# Tuning a nanobody against a PTS transporter IIB subunit

A phenylalanine on a helix presents its aromatic ring at this binding site, which also takes in loops bearing charged and polar residues. The target is subunit IIB of a PTS mannose/fructose/sorbose transporter from Bacillota, and the binder is a nanobody. All structures and binding effects here are computed, not measured.

Target sequence: MIIHYRVDERVIHGQTTTKLTKETTIHGIIVVDDKIAADPFMKQLYKTTLPESIKVYCFDTEKALKKLPEADASQKNYLVIFKYPTTVAALIERGYRLSSQLNIGPQSVREGSAYIMPMIGLLPEEIQALDIIEQAGTKIILNPQFMTPNYTWKEARTKANLK

Starting nanobody: EVQLVESGGGLVQPGRSLTLSCAASGFTVSSYVMTWYRQAPGKQRELVAFIKGKLIDVADSVKGRFTISRDNAKNSIYLQMNSLRPEDTALYYCAAGGHFTSSGRFDPDYWGQGTQVTVSS

Predicted starting complex, target first:
Amino acid sequence: MIIHYRVDERVIHGQTTTKLTKETTIHGIIVVDDKIAADPFMKQLYKTTLPESIKVYCFDTEKALKKLPEADASQKNYLVIFKYPTTVAALIERGYRLSSQLNIGPQSVREGSAYIMPMIGLLPEEIQALDIIEQAGTKIILNPQFMTPNYTWKEARTKANLK
Amino acid sequence: EVQLVESGGGLVQPGRSLTLSCAASGFTVSSYVMTWYRQAPGKQRELVAFIKGKLIDVADSVKGRFTISRDNAKNSIYLQMNSLRPEDTALYYCAAGGHFTSSGRFDPDYWGQGTQVTVSS
Repeated sequence: MIIHYRVDERVIHGQTTTKLTKETTIHGIIVVDDKIAADPFMKQLYKTTLPESIKVYCFDTEKALKKLPEADASQKNYLVIFKYPTTVAALIERGYRLSSQLNIGPQSVREGSAYIMPMIGLLPEEIQALDIIEQAGTKIILNPQFMTPNYTWKEARTKANLK
Repeated sequence: EVQLVESGGGLVQPGRSLTLSCAASGFTVSSYVMTWYRQAPGKQRELVAFIKGKLIDVADSVKGRFTISRDNAKNSIYLQMNSLRPEDTALYYCAAGGHFTSSGRFDPDYWGQGTQVTVSS
């Protein structure tokens, strides 16, 4: 089953995986990103940062539409990581529905980003992606460091004074 | 104290071979991901190869020409560079450990001082 969905620009980060693996046994990590999926060098490099018991899968959007439902139905536990919220919105627009909440990890401020909260800056298209994801019925929690307090997307939007 | 000491660089003609060595002290090379990076003049440092256990690969730009290996008894890693080209000219760094940054770049914990490789006719 998919036990955690996360958007994290760092993708596989030791702090994230350490915290999640202490709470629940993770058998695999699924990265969904078109660029990463096309790079077998990066896939193997990600595996060097993880315990041998955890398998790494890198899917593009097309493969993820097929494989994520299989991961949901599996007896094995998966962490699903997206680099950008726009990837999640693209899956939803193509009919995928997340089986649980989407967690928003760090997203660095870039040229054109709006400041949302510490460690989270979002481009206009990423803000729109989170709106699409929420409107589709997915609960969104912003918790970049697994610290309290965390915020819903609605709360974070309001605090950031977005329209 | 962690130390990484590269050696084996030099001036070579195109088409020739070099072997770079990296001797590690203060840690065991088999316990960490070990990497080779290179930095050409005026360019950013690029990841060339990595090794951790059975996880071994080289960058596309050098695939088929470069091989990374490890000798646990000598606590060392090697970069075998064959069919060298002028574009391989760079300062080559050994590195140990690391994590992924926010940009998705792999960032080693420890760096050697580097060894110069110059490929020219």

Numbering runs sequentially along each chain, with no antibody scheme. Every swap is in the nanobody and is compared with the baseline, the best design so far. A swap carries forward only where stated.

## Round 1: L55→Q

Can polar glutamine replace this CDR2 leucine?

Result: L55→Q ranks far lower. Leucine rests against target K47 and T48, while the variant cannot be placed reliably. Losing a hydrophobic contact is a plausible cause.

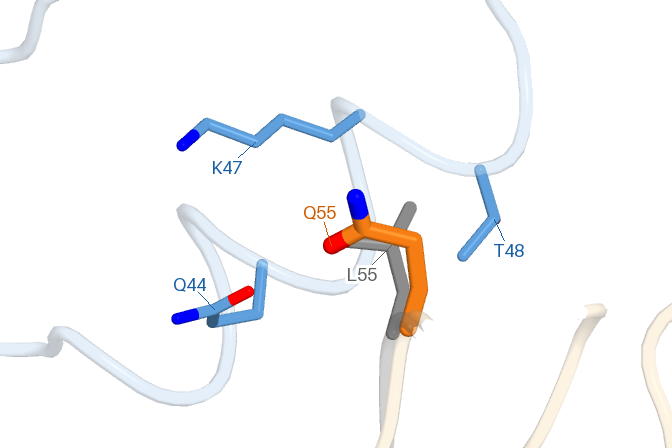
L55→Q near target Q44, K47 and T48, with the old side chain gray, the new one orange and target residues blue. Each close-up shows one of several predicted models, with close polar atoms joined by dashes; the text follows the consensus of the predictions, so the two can differ.

## Round 2: L55→R

What does a long, charged arginine do there?

Result: Predicted affinity is much lower with L55→R. Arginine still meets target K47 and T48, reaches E52 and hydrogen-bonds to the K47 backbone. These additions apparently fail to replace leucine's fit, perhaps because they bring positive charge beside a lysine.

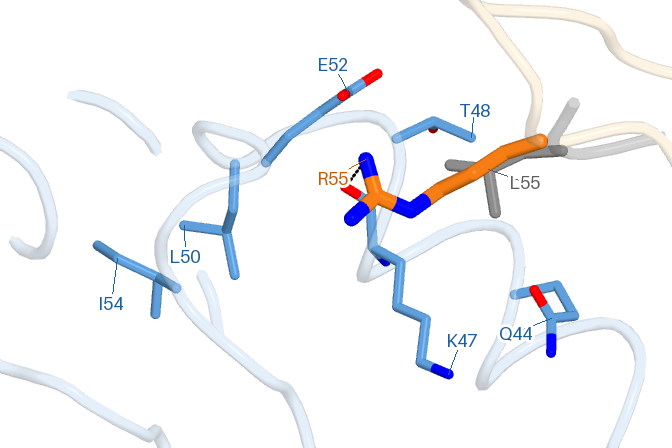
L55→R with target residues including K47, T48 and E52.

## Round 3: T101→D

Does a negative charge at this CDR3 position matter?

Result: T101→D ranks about the same. Threonine and aspartate both only graze target R10, so the opposite charges yield no modelled salt bridge.

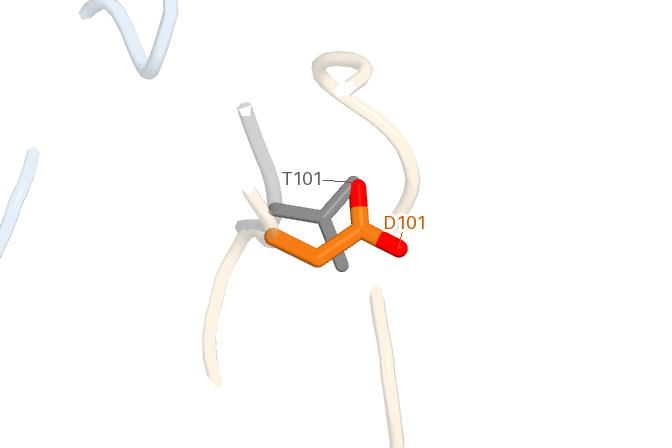
T101→D, with no target residue close enough to draw.

## Round 4: F100→M

Can flexible methionine stand in for a CDR3 ring?

Result: F100→M is computed to be strongly unfavorable. Phenylalanine lies against target M42, L45, Y46 and T49, whereas methionine keeps only L45 and Y46. The broad ring probably covers this patch more fully.

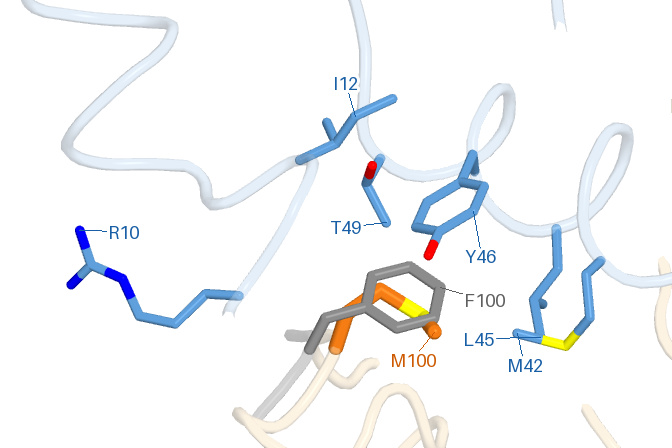
F100→M with target residues including M42, L45, Y46 and T49.

## Round 5: F106→I

How does isoleucine fare in place of CDR3's other phenylalanine?

Result: F106→I ranks far below the baseline. The ring leans on target L45, and without it no dependable binding arrangement emerges. Hydrophobic character alone seems insufficient.

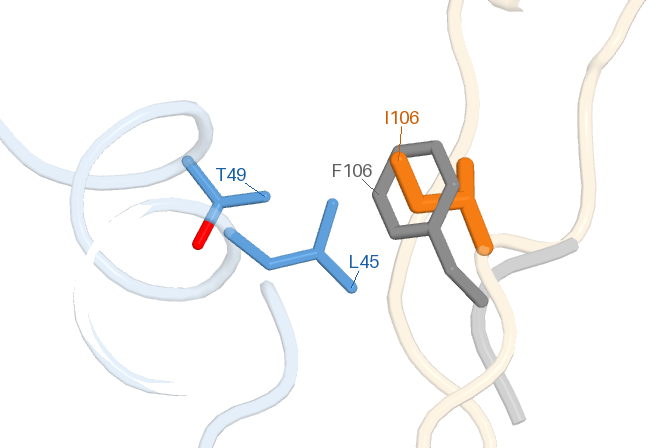
F106→I beside target L45 and T49.

## Round 6: V33→Y

What happens when a CDR1 valine grows into tyrosine?

Result: With V33→Y, predicted affinity is far lower. Valine sits against target T48, while the variant's placement is uncertain. There may be too little room for a ring.

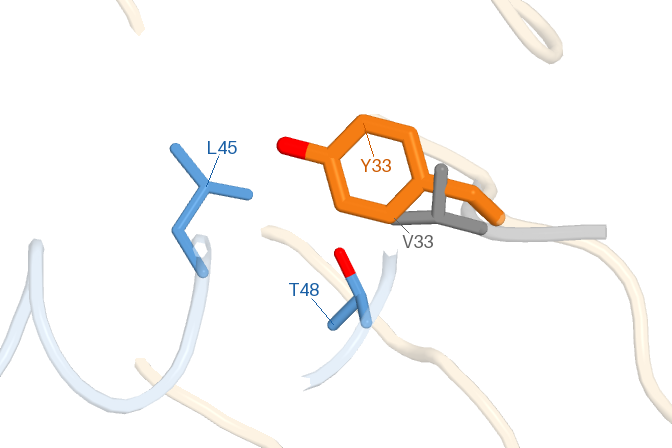
V33→Y laid onto the earlier design's pose, near target L45 and T48.

## Round 7: F100→V

Does a compact, branched side chain suit position 100?

Result: F100→V ranks much lower, and the complex cannot be modelled with confidence. Valine is probably too short to span the target surface from M42 to T49 as phenylalanine does.

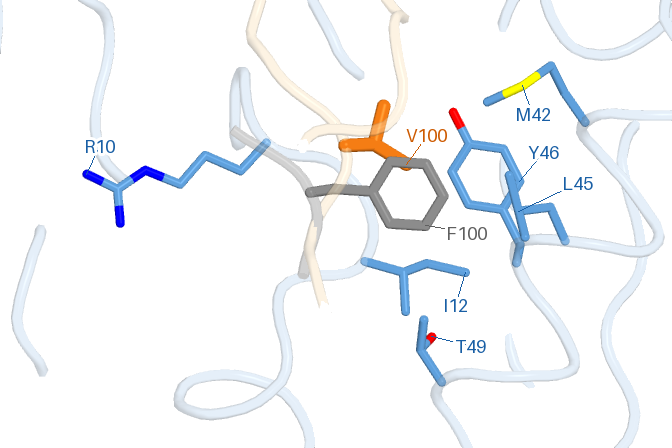
F100→V amid target R10, I12, M42, L45, Y46 and T49.

## Round 8: D57→M

What if a CDR2 aspartate becomes nonpolar methionine?

Result: D57→M is computed to be highly unfavorable. Aspartate contacts target F41, whose ring would seem a natural partner for methionine, yet the variant has no trustworthy placement. The contacts do not explain why.

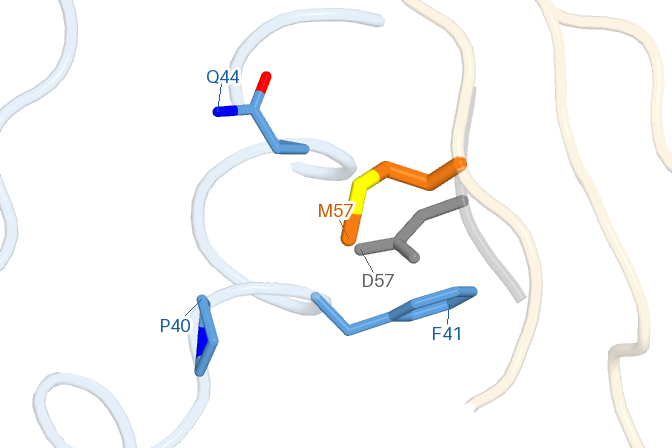
D57→M near target P40, F41 and Q44.

## Round 9: V58→T

Does a hydroxyl on the neighboring CDR2 residue change anything?

Result: V58→T leaves predicted affinity essentially unchanged. These similarly shaped residues both just brush target F41. Binder F100 loses its contact with target T49, at no evident cost.

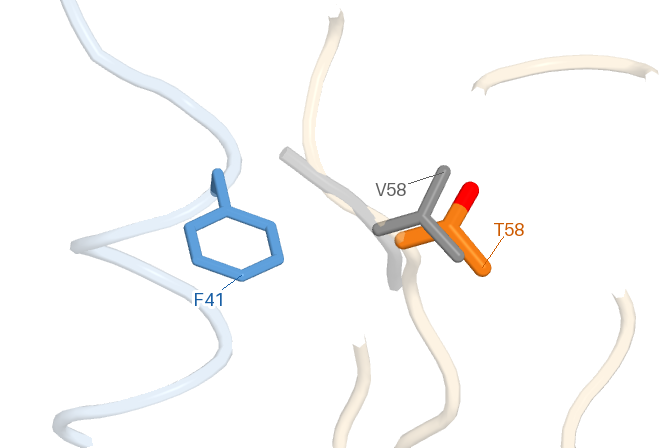
V58→T beside target F41.

## Round 10: L55→Y

How does an aromatic residue compare with leucine at 55?

Result: L55→Y ranks lower, though by less than glutamine or arginine. Tyrosine keeps the contacts with target K47 and T48, so its ring may partly reproduce leucine's nonpolar surface while fitting less well.

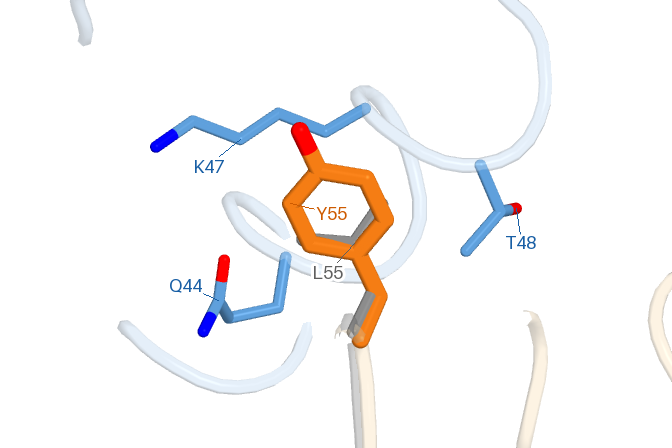
L55→Y alongside target Q44, K47 and T48.

## Round 11: S103→G

What follows from removing a serine side chain in CDR3?

Result: S103→G ranks higher and joins the baseline. The backbone hydrogen bond to target K83 remains, and binder G104 gains a backbone-to-backbone hydrogen bond with target E9. Without serine, the loop may settle differently against the target.

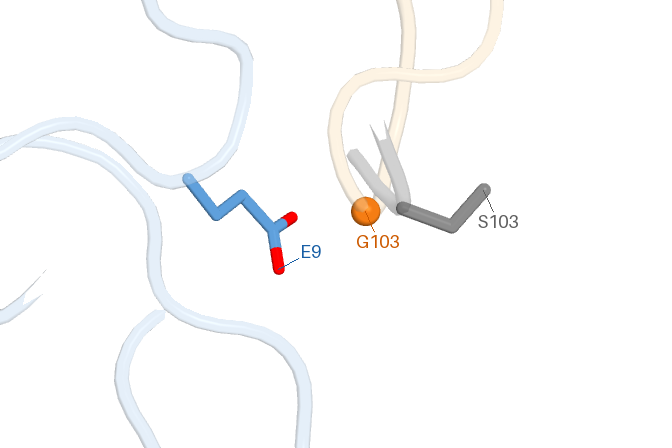
S103→G near target E9.

## Round 12: D57→I

Can a branched hydrophobic residue serve at 57?

Result: Predicted affinity is far lower for D57→I. Aspartate touches target F41, but the isoleucine variant, like the methionine one, cannot be positioned reliably. Aspartate's polarity may support the local structure or suit its exposure to water.

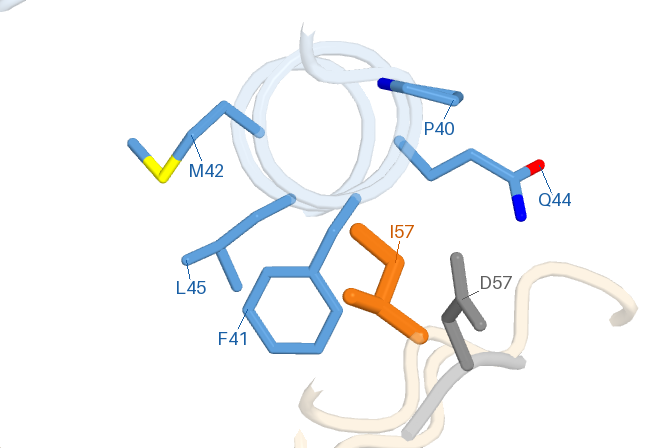
D57→I overlaid on the earlier design's pose, with target residues including F41, Q44 and L45.

## Round 13: T101→G

What does glycine do at position 101?

Result: T101→G is computed to be favorable, and the baseline becomes S103→G + T101→G. Contact with target R10 stays marginal, but hydrogen bonds appear from binder S102 to target S108 and from the binder G103 backbone to target E9. Added backbone freedom probably helps these neighbors align.

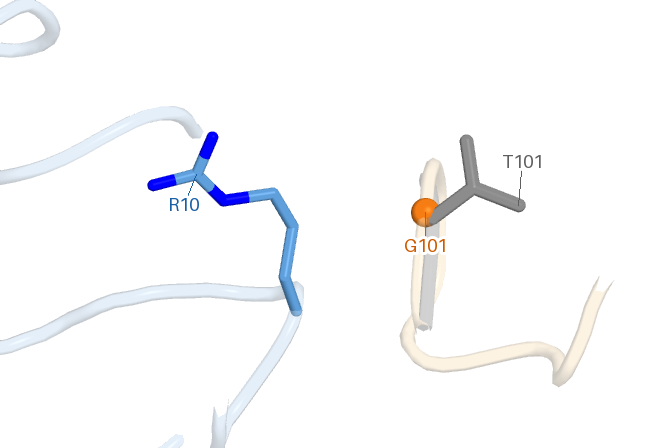
T101→G near target R10.

## Round 14: F100→L

Can leucine take over from the ring at 100?

Result: F100→L ranks far lower. Phenylalanine's contacts with target M42, L45, Y46 and T49 give way to an uncertain complex. Together with methionine and valine, this suggests that the ring's size and flatness matter.

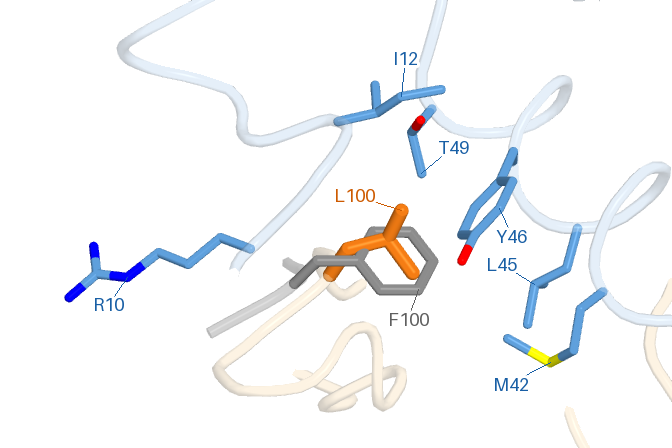
F100→L among target R10, I12, M42, L45, Y46 and T49.

## Round 15: G101→E

How does glutamate, a longer acid than aspartate, behave at 101?

Result: Predicted affinity is lower with G101→E. Glycine skims target R10, and glutamate only skims R10 and E9, although binder S102 gains a hydrogen bond to target E9. Losing glycine's flexibility may outweigh that bond.

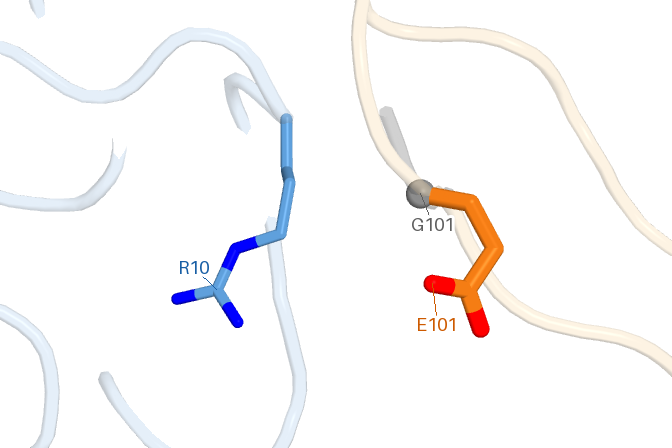
G101→E beside target R10.

## Round 16: S102→N

What if an amide replaces the hydroxyl at 102?

Result: S102→N ranks roughly level with the baseline. Serine's hydrogen bond to target S108 gives way to faint contacts with target E9, R10 and S108, suggesting that the bond contributes little.

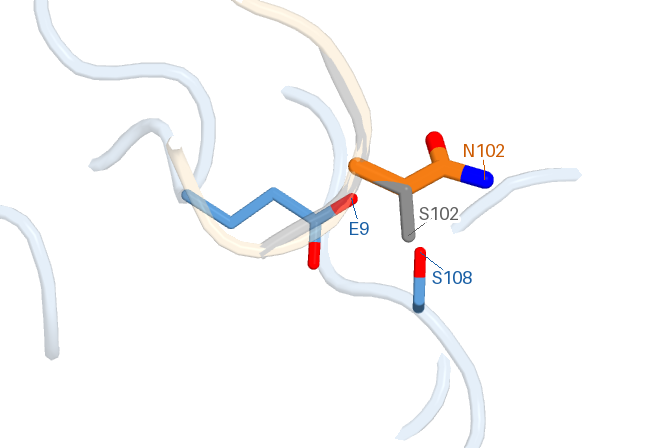
S102→N with target E9 and S108.

## Round 17: G103→Y

How does the loop respond to a large ring at 103?

Result: G103→Y is computed to be about neutral, so glycine stays. Tyrosine retains the backbone hydrogen bonds to target E9 and K83, lies against target S108 and R110, and hydrogen-bonds to the target V109 backbone. Binder S102 loses its bond to target S108. This tolerance of bulk suggests that round 11's gain owes more to losing serine than to glycine's small size.

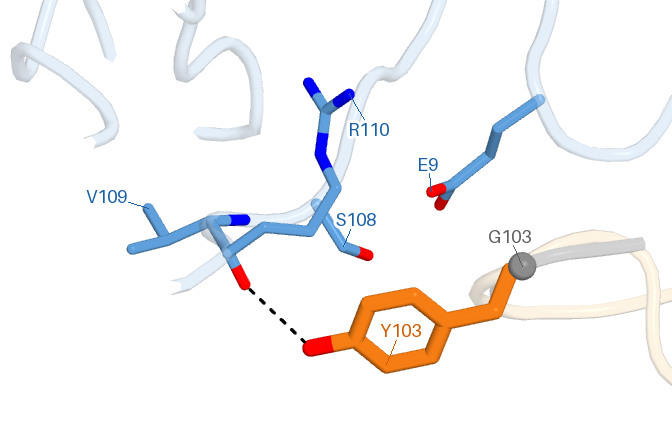
G103→Y near target E9, S108, V109 and R110.

## The final design

The best design carries T101→G + S103→G and ranks far higher than the start, with a confidently predicted interface.

Final sequence: EVQLVESGGGLVQPGRSLTLSCAASGFTVSSYVMTWYRQAPGKQRELVAFIKGKLIDVADSVKGRFTISRDNAKNSIYLQMNSLRPEDTALYYCAAGGHFGSGGRFDPDYWGQGTQVTVSS

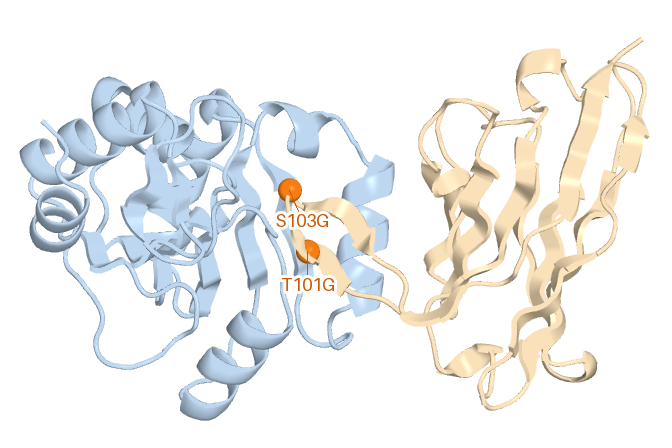
The final complex, with the target pale blue, the binder pale orange and the changes T101→G + S103→G marked as orange spheres.

## What does this target want from a binder?

Along the target helix from F41 to T49, the predictions favor closely fitted, mostly hydrophobic side chains: phenylalanine at binder positions 100 and 106, leucine at 55 and a small valine at 33. Position 57 prefers aspartate to either hydrophobic replacement. Binder L47, F50 and K52 also contact this helix, but remain untested.

At target E9 and K83, the predictions favor a CDR3 that offers backbone hydrogen bonds from positions 103 and 104, helped by glycine at 101. Position 103 accepts glycine or tyrosine, while 58 and 102 tolerate the modest swaps tried.

The swaps to avoid are those that replace either CDR3 phenylalanine with a nonaromatic residue, put a large ring at 33, make 55 polar or bulky, or make 57 hydrophobic. Extra contacts alone do not ensure higher predicted affinity.